# Side-chain changes in a minibinder against TATA-box binding protein

The target was a lamiid TATA-box binding protein, possibly a single domain of it: MWMYQWIASCFWNIVSTVNLDCNLDLKAIALQARNAEYNPKRFAAVIMRIREPKTTALIFASGKMVCTRAKSEEQSRLAARKYARIIQKLGFPAKFKDFKIQNIVGSCDVKFPIKLNLRVWLILMVHFQVMNQNSFLD

The starting design was an 84-residue minibinder: QRILFFFFPDDHAAVLVPLPNDKEGRVEAILEVFRRLGFNVSKEDIRALFDDDDDDDDEEGLAIFAAKVALRYEEYREALKKRQ

Computed backbone of the complex, before any changes:
Amino acid sequence: MWMYQWIASCFWNIVSTVNLDCNLDLKAIALQARNAEYNPKRFAAVIMRIREPKTTALIFASGKMVCTRAKSEEQSRLAARKYARIIQKLGFPAKFKDFKIQNIVGSCDVKFPIKLNLRVWLILMVHFQVMNQNSFLD
Amino acid sequence: QRILFFFFPDDHAAVLVPLPNDKEGRVEAILEVFRRLGFNVSKEDIRALFDDDDDDDDEEGLAIFAAKVALRYEEYREALKKRQ
Repeated sequence: MWMYQWIASCFWNIVSTVNLDCNLDLKAIALQARNAEYNPKRFAAVIMRIREPKTTALIFASGKMVCTRAKSEEQSRLAARKYARIIQKLGFPAKFKDFKIQNIVGSCDVKFPIKLNLRVWLILMVHFQVMNQNSFLD
Repeated sequence: QRILFFFFPDDHAAVLVPLPNDKEGRVEAILEVFRRLGFNVSKEDIRALFDDDDDDDDEEGLAIFAAKVALRYEEYREALKKRQ
């Protein structure tokens, strides 16, 4: 109702991190994995994608991995474990240490300028909880 | 009008900022997010989050940007803990 009249579109995602606890050869990963891209001149991480949960991972040579595009904590954890499994299958002794939800980030395109205040924030966060049945708000 | 909203569970903090179409305005918006969280960040640190091809506004582009912000956030929080 207010969402239909006021909001043109809305995206959000949950960002999590995990430590694979091993050093990674990113060039080797990019050569062996079908779903990976690596351009070290632009960004110092392999970008890898899976379809289910539909997510994107940033994988660093240090073994740090960032999972984004998940719509829930459960999806983020599942996706991160699948990425870790892919890295293991490529021959690296990847572990799964210190998985953590770091933040939730969303973008909404509204039809006209509005004042950004606490009420707008509450409306957007309730919308996010209702649409995704997440319990990040207390 | 495009709006960014952030929620940081560790800080129980929510931040809502406008997202302008120009790069400098976007830098100012993200700088405000970190200032609201109590981090003393430089404009140069925030400017480094934006690449020359990050004007791609699709869902994945925003999600990768959000991941870069999360990494910088984690970095600042770890630095703060070590000063204890």

The binder's first strand paired with the target strand running from Ile104 to Val110. Its third helix lay across the target's sheet, between Arg49 and Arg69 at one end and Lys64 at the other. All structures and binding effects described here were model predictions, and experiments might show otherwise.

## 1. Leucine 71 to tyrosine

Predicted binding for this mutant seemed level with the best design so far, the starting sequence. Leu71, in the third helix, packed against target Phe60 and Val66, and tyrosine did the same. This hydrophobic patch apparently accepted a ring without rewarding it.

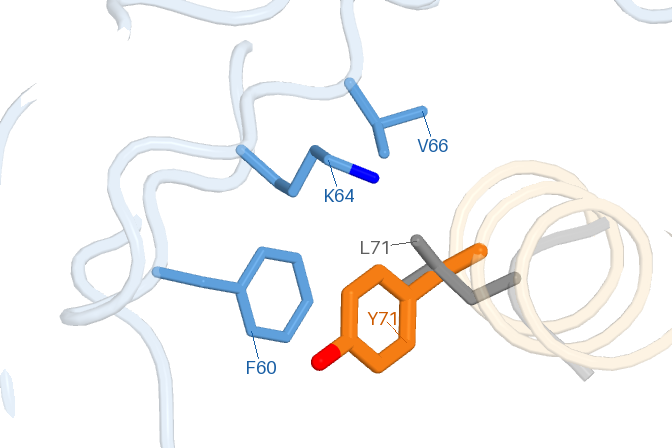
Leucine 71 to tyrosine beside target Phe60, Lys64 and Val66, with the old side chain gray, the new one orange and target residues blue. Throughout, dashed lines are the polar contacts of just the one model drawn; some don't hold up in repeat predictions, and the text doesn't count them.

## 2. Phenylalanine 5 to histidine and lysine 68 to asparagine

Against the best design so far, this mutant's computed binding was far inferior. Phe5, in the first strand, had contacted target Gly106, Cys108, Leu124 and Met125, and the helix residue Lys68 had rested on target Phe43. The mutant could not be placed reliably. A polar ring may have suited the hydrophobic site poorly, but the two changes were not separated.

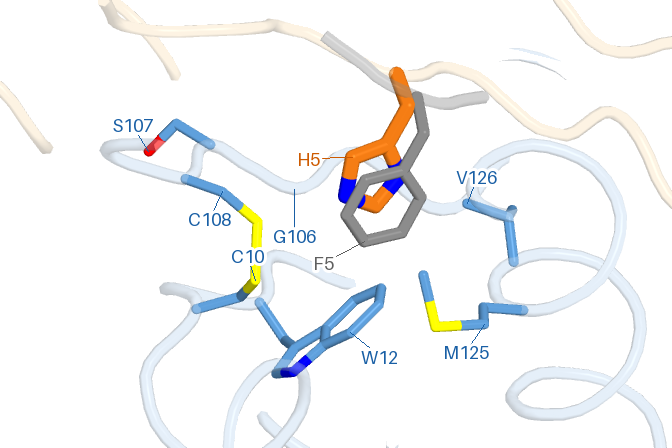
Phenylalanine 5 to histidine, with target residues including Trp12, Gly106, Cys108 and Met125.

## 3. Histidine 12 to arginine

Predicted affinity probably stayed level with the best design so far. Neither side chain made a lasting target contact from this position in the second strand, which likely explains the indifference.

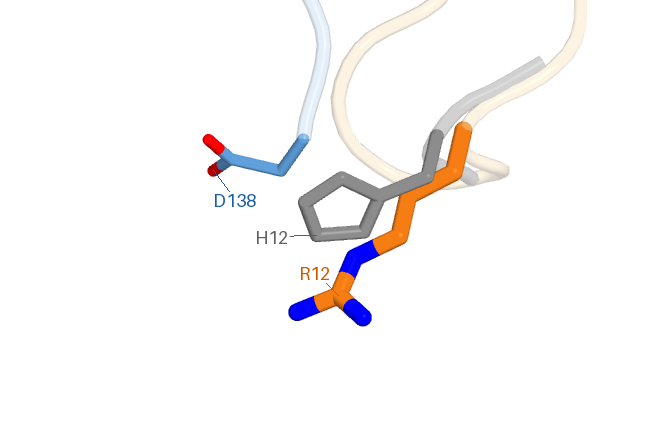
Histidine 12 to arginine, shown with target Asp138.

## 4. Glutamate 60 to alanine and leucine 71 to alanine

Modelled binding seemed weaker than for the best design so far. Glu60, in the third helix, had formed salt bridges with target Arg49 and Arg69 and a hydrogen bond with Thr56, whereas alanine only grazed Arg69. Ala71 kept target Phe60 but no longer reached Val66. Either shortening could have been responsible.

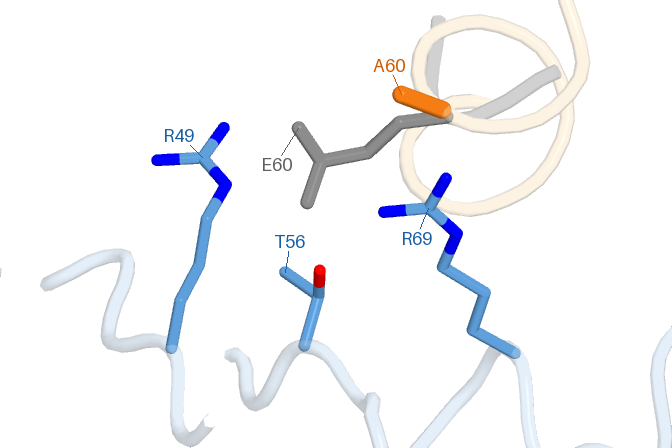
Glutamate 60 to alanine beside target Arg49, Thr56 and Arg69.

## 5. Aspartate 10 to asparagine and glutamate 60 to glutamine

This mutant's predicted binding was inferior to that of the best design so far. Loop residue 10 exchanged a salt bridge with target Lys100 for a hydrogen bond to the Ile101 backbone. Gln60 lost glutamate's polar contacts and merely brushed target Arg49. Neutral amides seemed poor substitutes opposite basic residues, although each change's share was unknown.

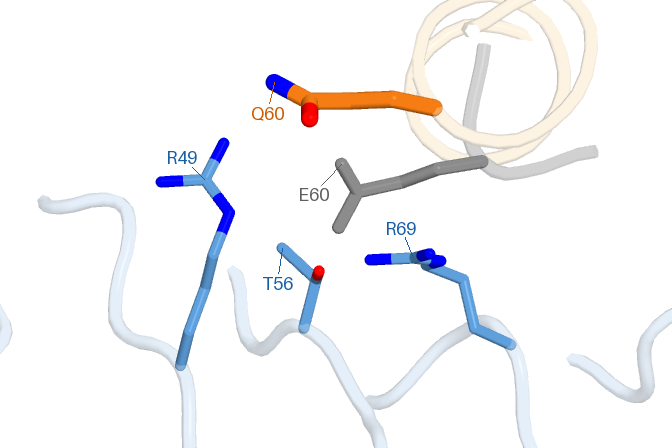
Glutamate 60 to glutamine beside target Arg49, Thr56 and Arg69.

## 6. Glutamate 74 to aspartate

Computed affinity probably remained level with the best design so far. The shorter acid, in the third helix, kept the salt bridge with target Lys64 and both the hydrogen bond and packing with Gln102. Glutamate's extra length appeared unnecessary here.

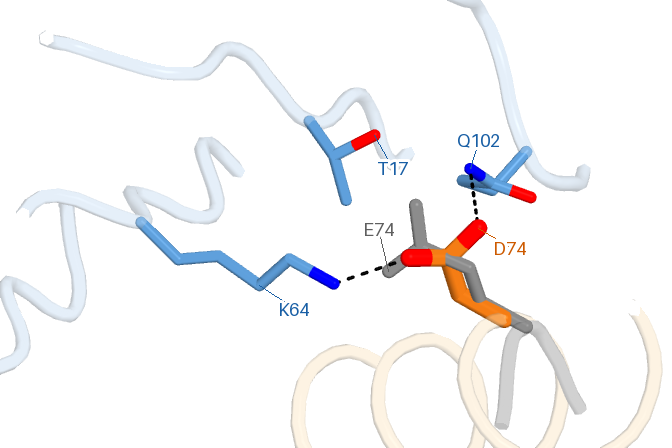
Glutamate 74 to aspartate beside target Thr17, Lys64 and Gln102.

## 7. Phenylalanine 5 to glutamine

Predicted binding strength seemed lower than for the best design so far. Gln5 kept the backbone hydrogen bond to target Gly106 and touched Phe128, but lost the ring's packing against Gly106, Cys108, Leu124 and Met125. This single change suggested that a flexible, polar side chain could not replace the broad ring.

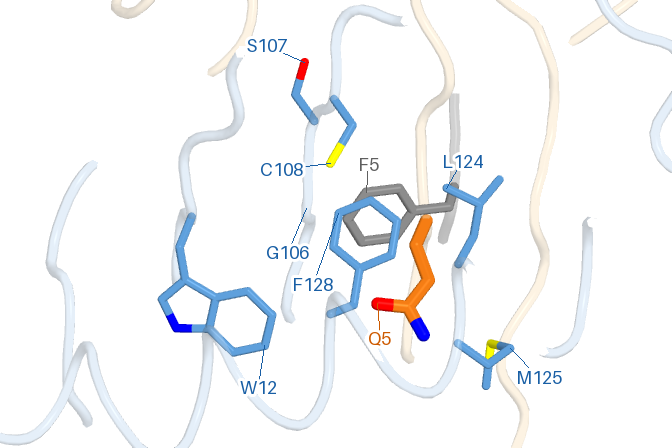
Glutamine replacing phenylalanine 5 among target residues including Cys108, Leu124, Met125 and Phe128.

## 8. Glutamine 1 to isoleucine and proline 9 to threonine

Compared with the best design so far, modelled binding was inferior. At the start of the first strand, Ile1 stayed paired with target Val110 but lost packing against it and a hydrogen bond to the Ile114 backbone. Loop residue 9, previously in marginal contact, gained hydrogen bonds to the backbone of target Ile101 and Gln102. Those gains may not have offset the losses, or removing proline may have loosened the loop.

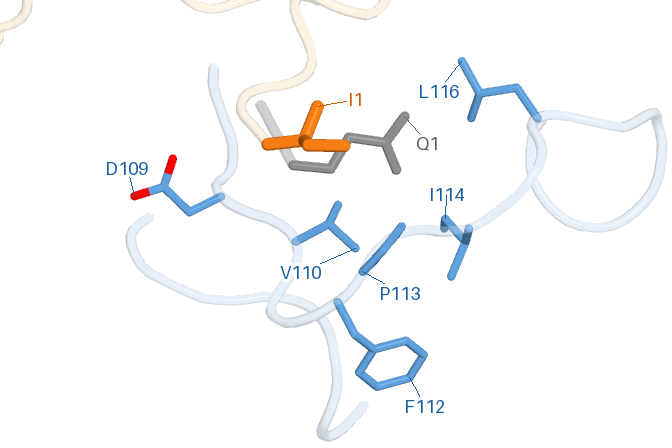
Glutamine 1 to isoleucine, with target residues including Val110, Pro113 and Ile114.

## 9. Phenylalanine 5 to leucine and alanine 67 to valine

Predicted affinity probably sank below the best design so far. Leu5 touched target Trp12, Met125 and Phe128 but gave up packing on Gly106, Cys108 and Leu124. In the helix, Val67 added target Val15 and Val66 to alanine's contacts with Leu58 and Thr68, while binder Ala70 lost Val15. Leucine may have filled the site less well than a ring, or valine may have crowded the helix against the sheet.

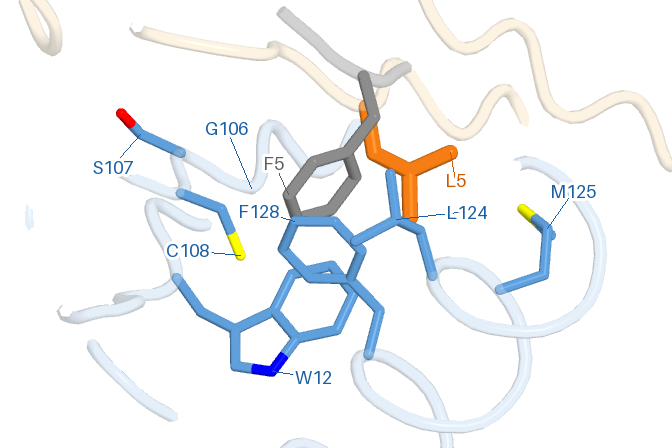
Phenylalanine 5 to leucine among target residues including Trp12, Gly106, Met125 and Phe128.

## 10. Phenylalanine 6 to leucine and glutamate 59 to glutamine

Computed binding seemed level with the best design so far. Leu6, in the first strand, retained target Val105 and added Asn103. Gln59, in the helix, still packed on target Phe11 but lost the salt bridges to Arg69 and Lys71. Those bridges may have mattered little, unless Leu6 compensated for them.

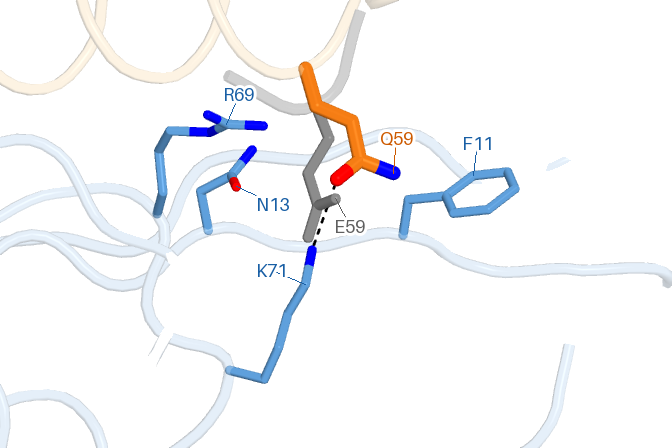
Glutamate 59 to glutamine beside target Phe11, Asn13, Arg69 and Lys71.

## 11. Glutamate 59 to aspartate and glutamate 74 to aspartate

This mutant was predicted to bind less well than the best design so far. Asp59 lost its salt bridges and hardly reached target Phe11, while Asp74 kept Lys64 but lost Gln102. Because Asp74 alone had been neutral, position 59 was the likelier cause. Together with the glutamine result, this hinted that reach mattered more than charge there.

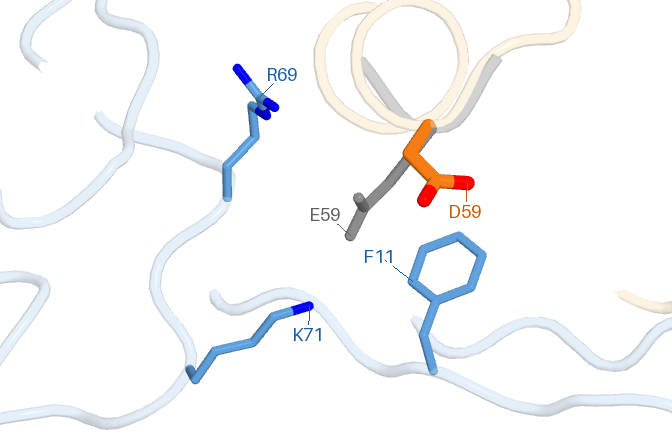
Glutamate 59 to aspartate beside target Phe11, Arg69 and Lys71.

## 12. Aspartate 53 to glutamine

Predicted affinity probably stayed level with the best design so far. Asp53, in an acidic loop, had no persistent target contact, and glutamine only skimmed target Arg42. Binder Glu59 also lost its salt bridge to target Arg69, without evident cost.

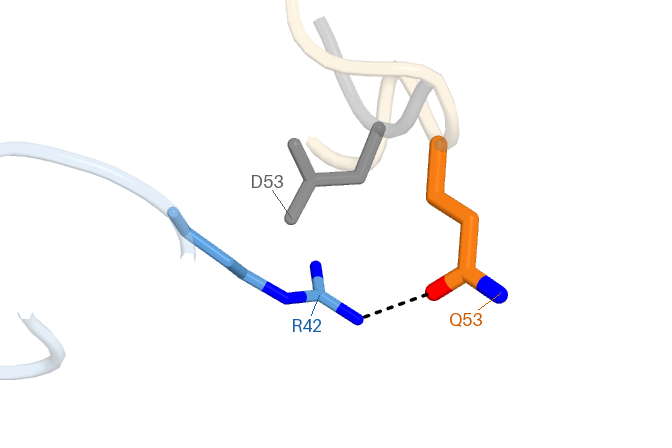
Aspartate 53 to glutamine, shown with target Arg42.

## 13. Leucine 4 to phenylalanine and alanine 70 to proline

Modelled binding seemed far weaker than for the best design so far, and the binder shifted on the target. Strand residue 4 went from light contact with target Gly106 and Ser107 to packing on Val105, and residue 70 moved from target Val15 to Gln102. Proline lacks the backbone amide hydrogen that a helix needs, so distortion was plausible, though Phe4 could also have contributed.

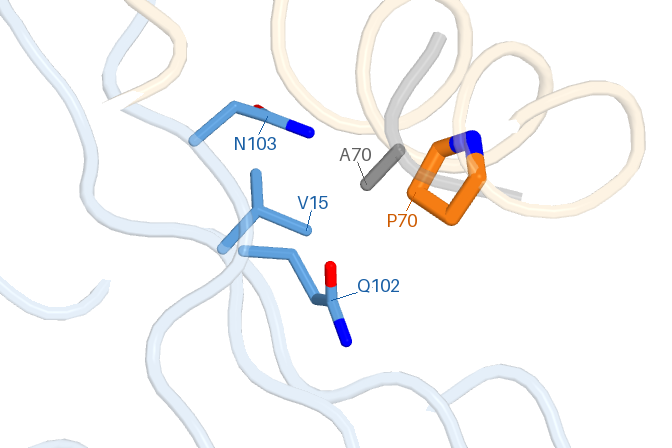
Alanine 70 to proline beside target Val15, Gln102 and Asn103.

## 14. Glutamate 60 to serine and isoleucine 64 to leucine

Set against the best design so far, computed binding was inferior. Ser60 made no stable target contact. One helical turn away, Leu64 kept target Leu58 but lost Thr56, and binder Ala63 lost Thr68. Every replacement of Glu60 had accompanied a predicted decline, implicating its salt bridges, although none was tested alone.

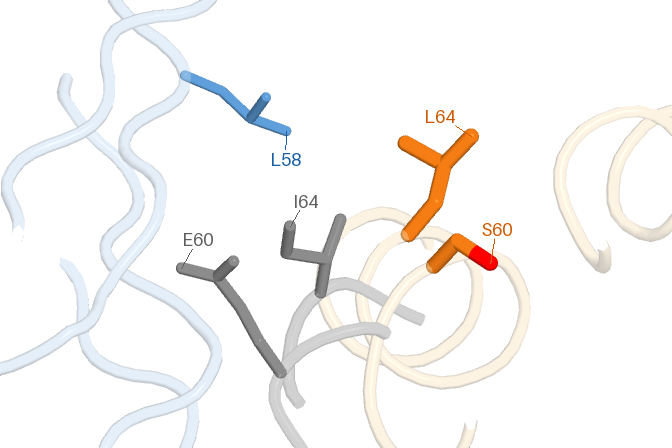
Glutamate 60 to serine and isoleucine 64 to leucine, shown with target Leu58 and the old binder laid onto the new pose.

## 15. Phenylalanine 5 to tyrosine

Predicted affinity probably rose above the best design so far, and this change was carried forward. Tyr5 kept target Gly106 and Met125, exchanged Cys108 and Leu124 for Trp12 and Phe128, and formed a hydrogen bond with Asn132. Binder Ile3 and Leu16 took up contact with target Leu124. Tyrosine likely succeeded by keeping a broad ring while offering a hydroxyl to a polar partner.

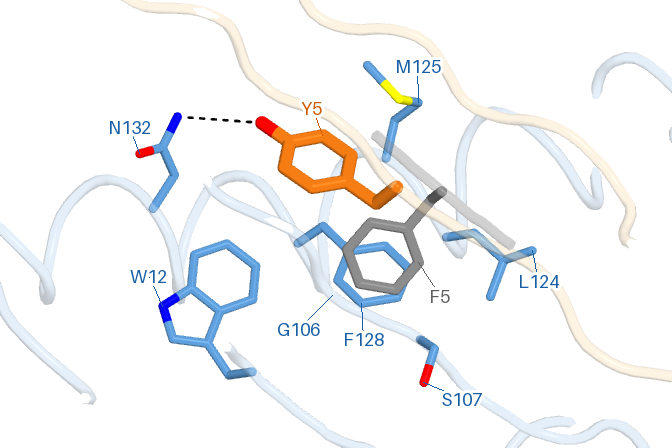
Phenylalanine 5 to tyrosine among target residues including Trp12, Met125, Phe128 and Asn132.

## 16. Phenylalanine 7 to tyrosine and glutamate 74 to isoleucine

Computed binding seemed stronger than for the best design so far, now the Tyr5 mutant, and both changes were kept. Tyr7, in the first strand, preserved phenylalanine's backbone pairing with target Ile104 and its packing on Ile104 and Asn132. Ile74 still packed on target Gln102 but gave up the Lys64 salt bridge. These contacts did not explain the gain, and neither change could be credited alone.

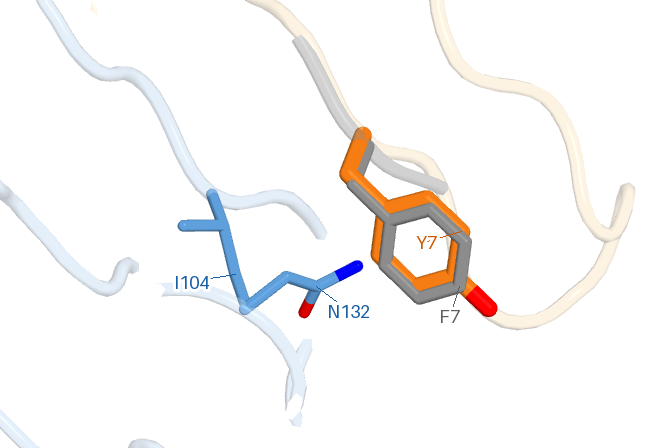
Phenylalanine 7 to tyrosine beside target Ile104 and Asn132.

## The final design and what the target favored

The best design overall combined Tyr5, Tyr7 and Ile74, and was predicted to bind far better than the start, with a confidently modelled interface: QRILYFYFPDDHAAVLVPLPNDKEGRVEAILEVFRRLGFNVSKEDIRALFDDDDDDDDEEGLAIFAAKVALRYIEYREALKKRQ

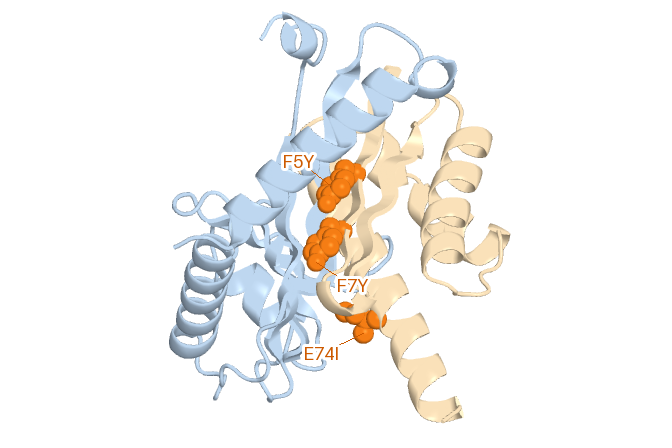
The whole final complex, with the target pale blue, the binder pale orange and side chains differing from the start as orange spheres.

The predictions favored a binder strand paired through positions 1, 3, 5 and 7 with target Val110, Cys108, Gly106 and Ile104. Position 5 gave the clearest preference: a large aromatic side chain, best of all tyrosine, which packed against target Trp12 and Phe128 and reached Asn132. Position 7 accommodated either phenylalanine or tyrosine.

On the helix, the predictions favored glutamate at 60, facing target Arg49 and Arg69, and a side chain at 59 long enough to reach target Phe11. Leucine or tyrosine served at 71, position 74 did not need an acid, and positions 12 and 53 tolerated the changes tried. Glutamine at 5 was disfavored outright. On the less certain evidence of paired changes, the predictions also argued against histidine or leucine at 5, aspartate at 59, neutralizing Glu60, and bulk or proline in place of the helix's Ala67 and Ala70.